Mutating an antibody Fv against a hemerythrin domain-containing protein

The target is a hemerythrin domain-containing protein from a Gammaproteobacteria bacterium.

Target sequence: MSVSEFFSAQHRACDRVFEQLEEAVSRDGWPQADALYTRLCQDTLQHFSNEEEGLFPLFEEKTGMQAGPTQVMRGEHVELRELLQRMGDAIQARDRDEVLGTAETFFLFLQQHNVKEEQVLYPMADQALQGSLQELSARVPGFPSSDQA

Starting design: VH: DVQLQESGPSLVKPSQTLSLTCSVTGDSINFFWWSWIRKFPGNRLEYMGYVDLKGDTYYNPSLKSRISITRDTSKNQYYLDLNSVTTEDTATYYCANEYSEYWGQGTLVTVSA VL: DIVLTQSPATLSVTPGNSVSLSCRASQSVRSFLHWYQQKSHESPRLLIKAVSMLMSGIPSRFSGSGSGTDFTLSINSVETEDFGMYFCQQFRSSPYTFGGGTKLEIK

The two are predicted to dock like this:
């Protein structure tokens, strides 16, 4: 399994949880929304951690690109975490309109973020890390060299 | 950090094509969406259009088929062509990245006979 | 096209006082609204992304709020470097549009 395949699959999994959350909120299904938001946070933050602690440092080491695309992605992670927190605050307040508005902004920014990774960064990493997948597996839970899928 | 710099003529005659270049440093141009925005005399801003990561373009309908935004990833540049200009196209032209987080310095283009 | 109406057109303030700038959309833009500052002879600068996300390097005296059609940029304890033009911009619907601006000037 390539870097692109593994990390893009995490994007798709987060997308599915987000869709369920948005639907639950739209019908005032607050118990479901609480559970789905908790799951969205777990999946999104783990995905960001896999990148920030594993993928990005290894990519930077192998390519020498310290102030390039990975630094941009880290900055966008900060913004997305902030939106995720705003969404959680609105859910706790049971403020349907604020949740839906914040959720739309979060998803828009997340999709644009993911497109940059999937179309540019991950293909670069596939190429740059061909000889380093075992090292990546040691840093990223569930990456295939350990076969923990 | 991403930096943007506009270049091109400051004076263009009516009916000619206005052609501007945005030179980008600090990252690859194909990693962002890139836009052109102009500011008319009197402080009115107009979002002209953008080119995305795939090279697809999106234009303000008010500019119809007069506008073309292109890029050259090998030079890390993108371009504005605005055809058939009139004096109403006199403005300061800015290049900007996605969400307009970073703007160039702007270049004043005067359309005059 | 979504029209953004900013008010007031000009706001005169003594440094140290607090101000609020209004942006009203002709139809809902939800949270898809940015705030820009433009000082004399400078390019616009993004202050606040998506209603309330303060950009890095922008002083904490700036804040944004609102949703739907009504949005506010607040400046607590205005400083002399804050004088200039302020624009809102929607990115909900193409074509993206800007407000007419508010000039913040010294009283």
């Amino acid at each position: 399994m390539s870097v692109s395949e593994f990390f893009s699959a995490q994007h798709r999994a987060c997308d599915r949880v987000f869709e369920q959350l948005e639907e639950a909120v739209s019908r005032d299904g607050w118990p479901q929304a609480d559970a789905l938001y908790t799951r969205l946070c777990q999946d999104t933050l783990q995905h960001f951690s896999n990148e920030e602690e594993g993928l990005f440092p290894l990519f930077e080491e192998k390519t020498g690109m310290q102030a390039g695309p990975t630094q941009v992605m880290r900055g966008e992670h900060v913004e997305l975490r902030e939106l995720l927190q705003r969404m959680g605050d609105a859910i706790q307040a049971r403020d349907r309109d604020e949740v839906l508005g914040t959720a739309e902004t979060f998803f828009l920014f997340l999709q644009q973020h993911n497109v940059k990774e999937e179309q540019v960064l991950y293909p670069m990493a596939d190429q740059a890390l061909q000889g380093s997948l075992q090292e990546l597996s040691a840093r990223v839970p569930g990456f295939p060299s350990s076969d923990q899928a | 950090d991403v930096q943007l710099q506009e270049s091109g003529p400051s004076l263009v005659k009516p009916s000619q094509t206005l052609s501007l270049t945005c030179s980008v440093t600090g990252d690859s141009i194909n990693f962002f969406w890139w836009s052109w925005i102009r500011k008319f005399p009197g402080n009115r801003l107009e979002y002209m259009g953008y080119v995305d990561l795939k090279g697809d373009t999106y234009y303000n309908p008010s500019l119809k088929s007069r506008i073309s935004i292109t890029r050259d990833t090998s030079k890390n540049q993108y371009y504005l062509d605005l055809n058939s200009v009139t004096t109403e196209d006199t403005a300061t032209y800015y290049c900007a990245n996605e969400y307009s987080e970073y703007w160039g310095q702007g270049t004043l283009v005067t359309v005059s006979a | 096209d979504i029209v953004l109406t900013q008010s007031p057109a000009t706001l005169s303030v003594t440094p140290g006082n607090s101000v609020s700038l209004s942006c009203r959309a002709s139809q809902s833009v939800r949270s898809f609204l940015h705030w820009y500052q433009q000082k004399s002879h400078e390019s616009p600068r993004l202050l606040i992304k998506a209603v309330s996300m303060l950009m890095s390097g922008i002083p904490s005296r700036f804040s944004g709020s609102g949703s739907g059609t009504d949005f506010t940029l607040s400046i607590n304890s205005v400083e002399t470097e804050d004088f200039g033009m302020y624009f809102c911009q929607q990115f909900r619907s193409s074509p993206y549009t800007f407000g007419g601006g508010t000039k913040l000037e010294i009283k």

Every structure and every effect on binding described here comes from computation, not experiment.

Round 1 pairs VH Phe32Gly in CDR-H1 with VL Ala50Leu in CDR-L2, numbering each chain sequentially. The original residues rest against target Val72 and Phe109, respectively. With both mutations applied, contact with the target should weaken sharply. No reliable pose emerges, so we cannot separate the loss of an aromatic ring from possible crowding by the leucine. The starting sequence remains the working design.

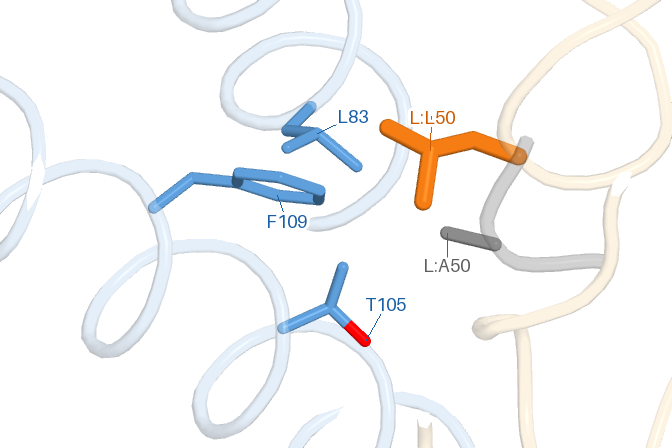
VL Ala50Leu is shown with the old side chain gray, the new one orange, and target Leu83, Thr105 and Phe109 blue. Throughout, dashed lines are the polar contacts of just the one model drawn; the description keeps to bonds found in a majority of the models.

Round 2 tries VH Asp27Arg in CDR-H1, where the aspartate grazes target Gly68, Pro69 and Val72. The mutation makes predicted binding much weaker and is dropped. The pose becomes uncertain, and those slight contacts do not explain so large a loss, though a long cationic side chain may suit this spot poorly.

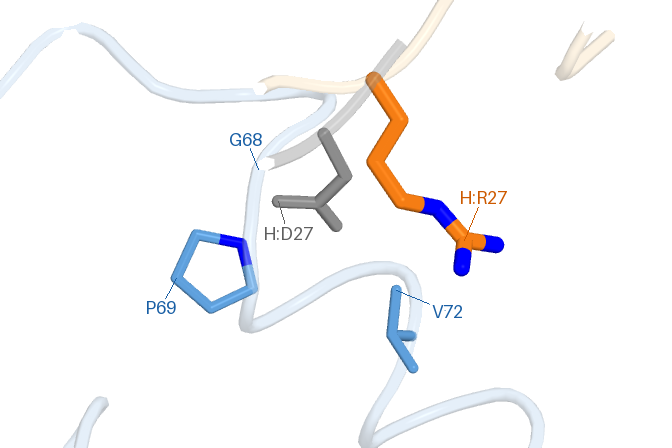
VH Asp27Arg is shown with target Gly68, Pro69 and Val72.

Round 3 combines VH Asp27Phe, at the same peripheral site, with VL Met53Lys in CDR-L2, where methionine lies against target Glu79 and Leu83. The pair greatly lowers computed affinity and is set aside. Lysine near a glutamate looks attractive on paper, but there is no dependable pose to inspect, and either mutation could be responsible.

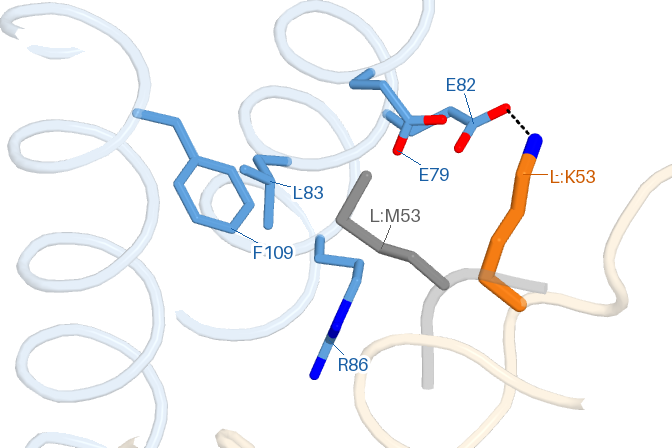
VL Met53Lys is shown with target Glu79, Glu82, Leu83, Arg86 and Phe109.

Round 4 makes VL Phe32Met in CDR-L1, replacing a ring that sits on target Glu104, Thr105 and Leu108. With this mutation, the Fv is expected to bind far better, and it becomes the working design. Methionine touches the same residues, but nearby VL Arg92 gains a salt bridge to target Glu104, while VL Arg30 shifts its packing from that glutamate to target Gly101. The flexible side chain probably fits the helix more easily, letting its neighbours settle.

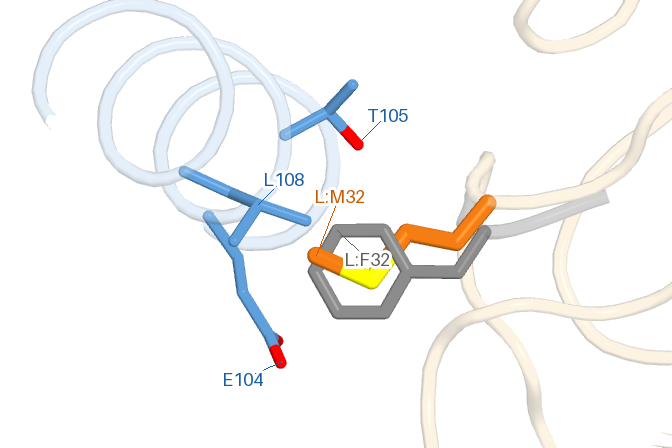
VL Phe32Met is shown with target Glu104, Thr105 and Leu108.

Round 5 tests VL Met55Gln, at a CDR-L2 position with no persistent target contact. Modelling suggests that recognition is essentially unaffected. Glutamine only brushes target Glu79, apparently too lightly to matter, and methionine stays.

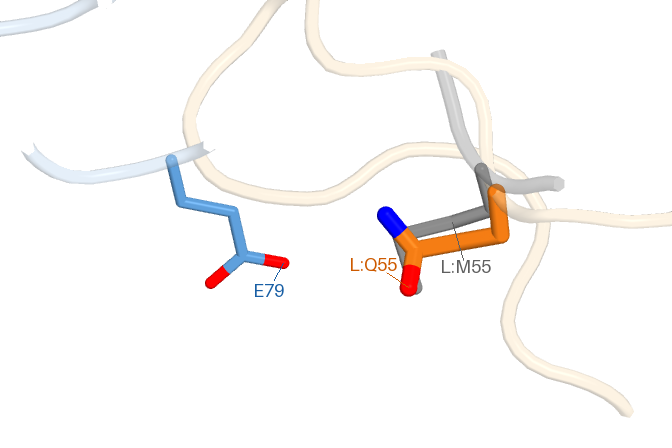
VL Met55Gln is shown with target Glu79.

Round 6 changes CDR-H3 with VH Tyr99His and VH Ser100Gly. The tyrosine leans on target Phe109 and hydrogen-bonds to target Gln112, while the serine makes no lasting contact. With both applied, binding should strengthen considerably, and both join the working design. Histidine preserves the tyrosine's interactions, glycine stays off the target, and VL Ala50 loses its packing against target Phe109. These contacts do not explain the gain. A smaller ring or a more permissive backbone might ease the loop's fit, but neither is tested alone.

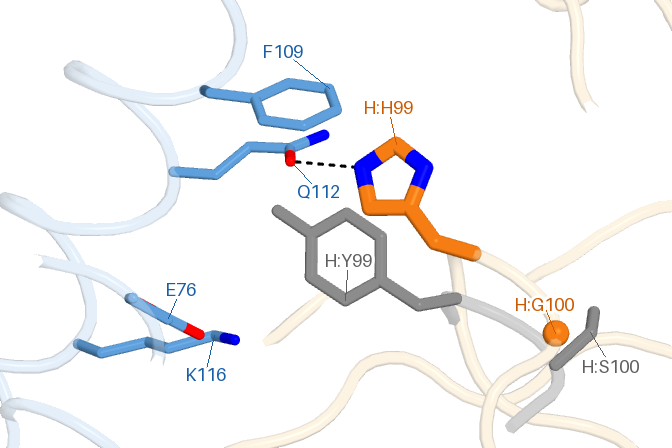
VH Tyr99His and VH Ser100Gly are shown with target Glu76, Phe109, Gln112 and Lys116.

Round 7 brings VH Glu101Asp in CDR-H3 together with VL Ser94Leu in CDR-L3. The glutamate sits near the like charge of target Glu79, and the serine has no stable partner on the target. The pair improves predicted affinity and is carried forward. Aspartate is still near that charge and leucine gains no regular contact, but VL Ser31 now hydrogen-bonds to target Thr105. That bond, or milder repulsion from a shorter acid, may help, although the credit cannot be divided.

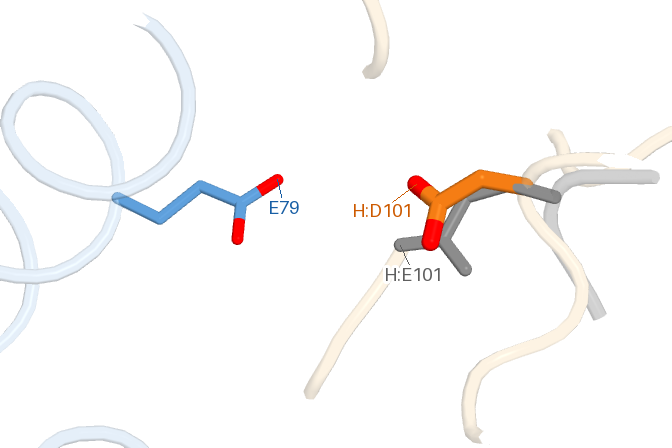
VH Glu101Asp is shown with target Glu79.

Round 8 tries VH Phe31Trp in CDR-H1, where phenylalanine nestles among target Pro69, Val72, Met73, Lys116, Val120 and Leu121. The mutant is expected to bind about equally well and is not kept. Tryptophan covers the same residues, and VH Leu53 picks up target Gln119. Phenylalanine seems to fill this largely hydrophobic patch adequately already.

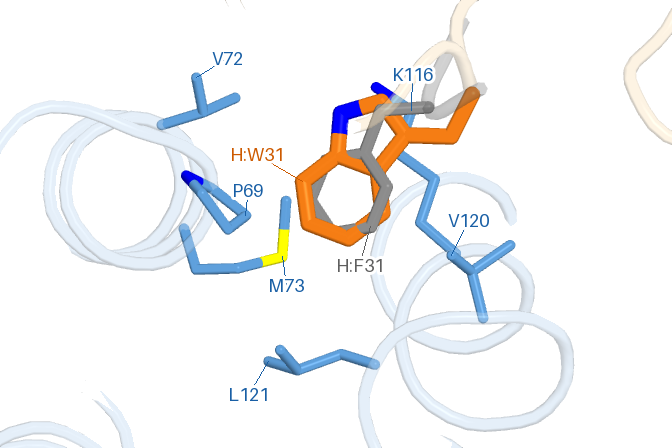
VH Phe31Trp is shown with target Pro69, Val72, Met73, Lys116, Val120 and Leu121.

Round 9 combines VH Glu98Asp in CDR-H3 with VL Ala50Tyr. The glutamate forms a salt bridge with target Lys116 close to target Glu76, and the alanine's backbone by now hydrogen-bonds to target Arg86. The model suggests that the pair severely hinders recognition, so the working design stands. Aspartate keeps the bridge and escapes the like charge, while tyrosine meets target Leu108 and Phe109 but loses the backbone bond. The Fv shifts, with VH Phe32 taking over target Pro69, Met73 and Lys116 from VH Phe31. The bulky tyrosine may lever it out of place, though the shorter acid could also pull on it.

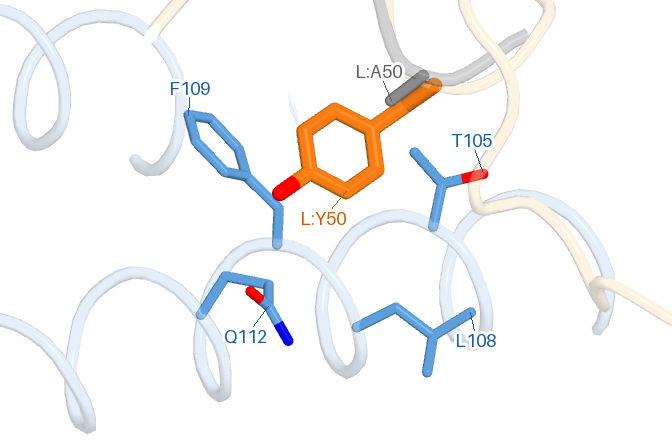
VL Ala50Tyr is shown with target Thr105, Leu108, Phe109 and Gln112, with the old binder superposed on the new pose.

Round 10 makes VH Leu53Arg in CDR-H2, where leucine presses against target Val115 and Lys116. With arginine there, the interaction should weaken, and leucine is retained. The arginine reaches target Val120 instead, and VH Trp33 also loses its hold on target Val115 and Lys116. A positive charge beside lysine is plausibly a poor substitute for compact nonpolar packing.

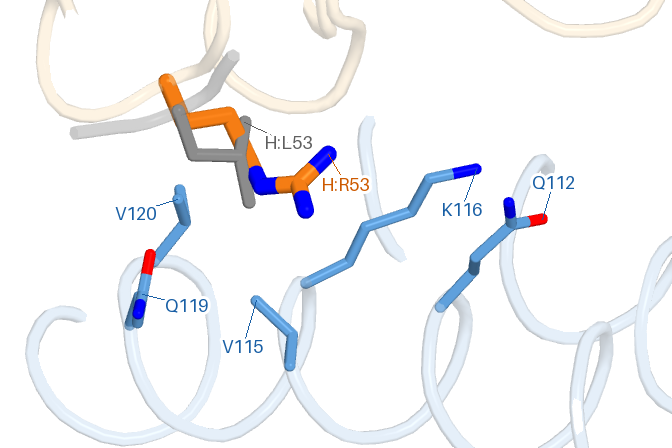
VH Leu53Arg is shown with target Gln112, Val115, Lys116, Gln119 and Val120.

Round 11 tests VL Phe91Tyr in CDR-L3, whose ring lies on target Leu108 and Phe109. The mutation makes modelled binding weaker and is discarded. The contacts are unchanged and offer no explanation, though placing a hydroxyl in nonpolar surroundings may carry a desolvation cost.

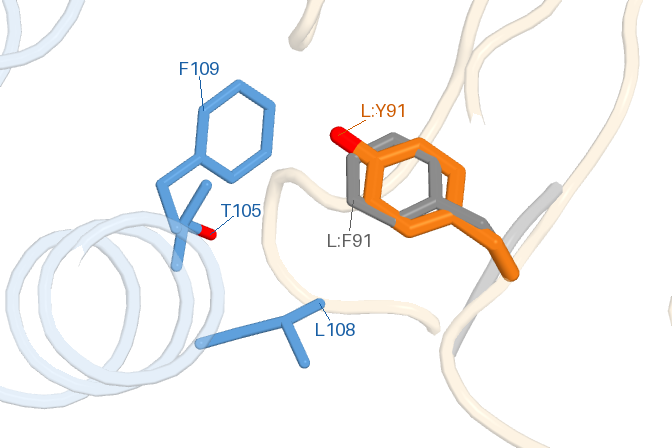
VL Phe91Tyr is shown with target Thr105, Leu108 and Phe109.

Round 12 tries VH Trp33Phe in CDR-H1, where the indole spans target Gln112, Val115 and Lys116. This leaves computed affinity about as it is, and tryptophan stays. Phenylalanine lets go of the lysine, while VL Arg30, Phe91 and Arg92 gain packing against target Leu100, Thr105 and Glu104, respectively, which may compensate.

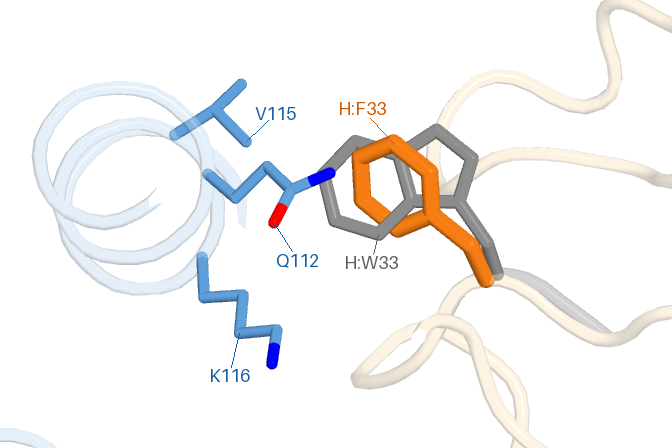
VH Trp33Phe is shown with target Gln112, Val115 and Lys116.

Round 13 pairs VH Ser28Arg in CDR-H1 with VL Ala50Leu. The serine hydrogen-bonds to the backbone of target Gly68, and the alanine's backbone to target Arg86. If both are made, the Fv is predicted to bind far worse, so neither is kept. Leucine retains the backbone bond and adds target Leu83 and Phe109, but arginine finds no lasting partner. VH Phe31 also loses target Leu121, and VL Ser31 its bond to target Thr105. Lost hydrogen bonds and crowding by leucine could both contribute.

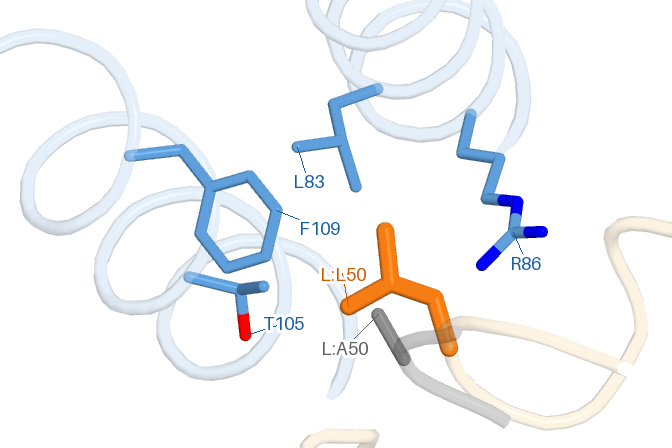
VL Ala50Leu is shown with target Leu83, Arg86, Thr105 and Phe109.

Round 14 makes VH Lys54Ala in CDR-H2, trimming a side chain that rests on target Gln119. Our model suggests little effect on recognition, and lysine remains. Alanine scarcely reaches the glutamine, while VL Arg92 adds packing against target Glu104. The lysine's contact is probably dispensable.

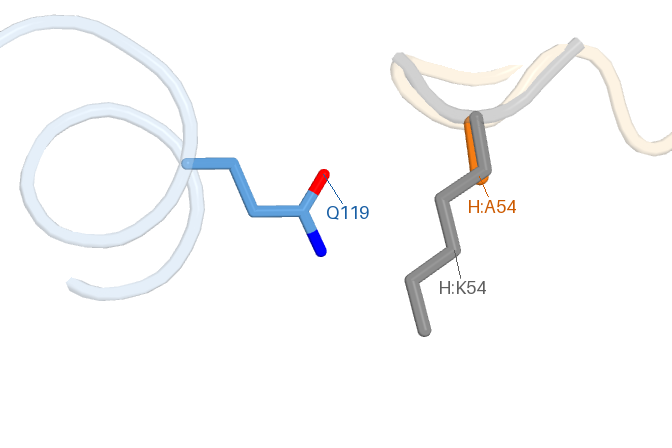
VH Lys54Ala is shown with target Gln119.

Round 15 combines VH Ser28His and VH Phe31Leu, changing the serine bonded to target Gly68 and the ring in the patch around target Met73. With both applied, binding should persist roughly unchanged, and neither is adopted. Histidine hydrogen-bonds to the backbone of target Ala67 and lies against target Gly68, Pro69 and Val72. Leucine holds the patch except for target Leu121, while VH Trp33 loses target Gln112, Val115 and Lys116. Gains and losses may cancel.

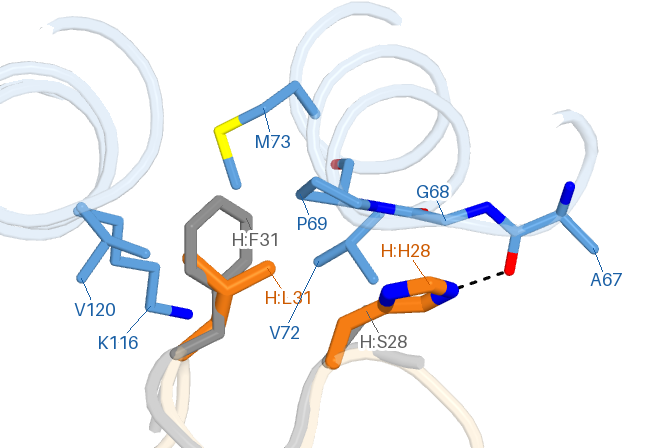
VH Ser28His and VH Phe31Leu are shown with target Ala67, Gly68, Pro69, Val72, Met73, Lys116 and Val120.

Round 16 tests VH Asp27Met with VL Met53His. The aspartate now touches target Ala67 and Gly68, and the VL methionine target Glu79, Glu82 and Leu83. The pair makes little difference to predicted binding and is not taken up. The new methionine contacts target Gly68 and Pro69, while histidine trades target Leu83 for a hydrogen bond to target Glu82. Elsewhere, VH Phe32 gains target Lys116 and VL Ala50 regains target Phe109, but VH Phe31 loses target Leu121. It looks like an even exchange.

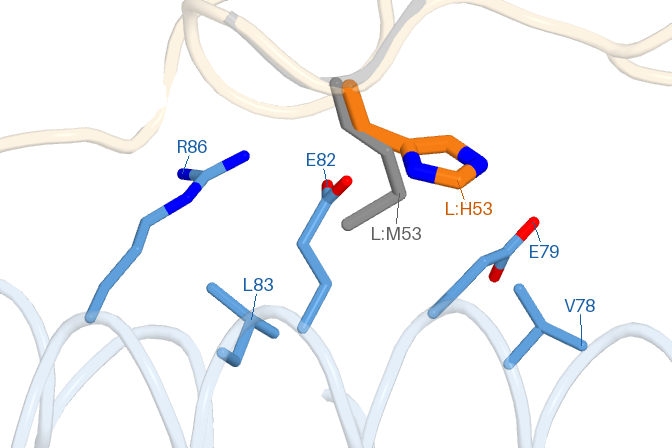
VL Met53His is shown with target Val78, Glu79, Glu82, Leu83 and Arg86.

The best design overall carries VH Tyr99His, Ser100Gly and Glu101Asp with VL Phe32Met and Ser94Leu. It is predicted to bind far better than the starting Fv, through a confidently modelled interface.

Final design: VH: DVQLQESGPSLVKPSQTLSLTCSVTGDSINFFWWSWIRKFPGNRLEYMGYVDLKGDTYYNPSLKSRISITRDTSKNQYYLDLNSVTTEDTATYYCANEHGDYWGQGTLVTVSA VL: DIVLTQSPATLSVTPGNSVSLSCRASQSVRSMLHWYQQKSHESPRLLIKAVSMLMSGIPSRFSGSGSGTDFTLSINSVETEDFGMYFCQQFRSLPYTFGGGTKLEIK

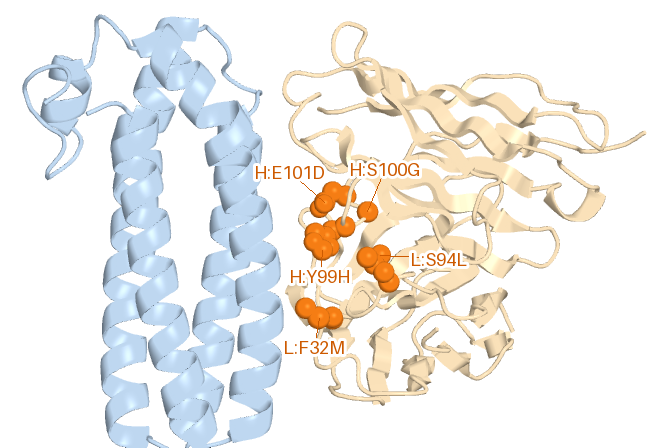
The final complex is shown with the target pale blue, the binder pale orange and side chains that differ from the start as orange spheres.

For this target, the predictions favor nonpolar packing on two patches. In one, VH Phe31, Trp33 and Leu53 cover the surface around target Val72, Met73, Val115 and Val120, and either phenylalanine or tryptophan serves at the aromatic positions. In the other, target Leu108 and Phe109 are best met by flexible VL Met32 and the unsubstituted ring of VL Phe91, alongside VH His99, which is favored together with VH Gly100.

Around these patches, the favored design matches charges: VH Glu98 with target Lys116, VL Lys49 with target Glu79, and VL Arg30 and Arg92 with target Glu104. Hydrogen bonds from VH Ser28 and His99 and from VL Ser31 and Ser52 add to the fit. VH Asp101 and VL Leu94 are favored as a pair, while VH Lys54 and VL Met55 appear to matter little.

The predictions argue against arginine at VH 27 or VH 53 and tyrosine at VL 91. They also suggest keeping VL Ala50 small, since every design that enlarges it fares much worse, although each of those carries a second mutation.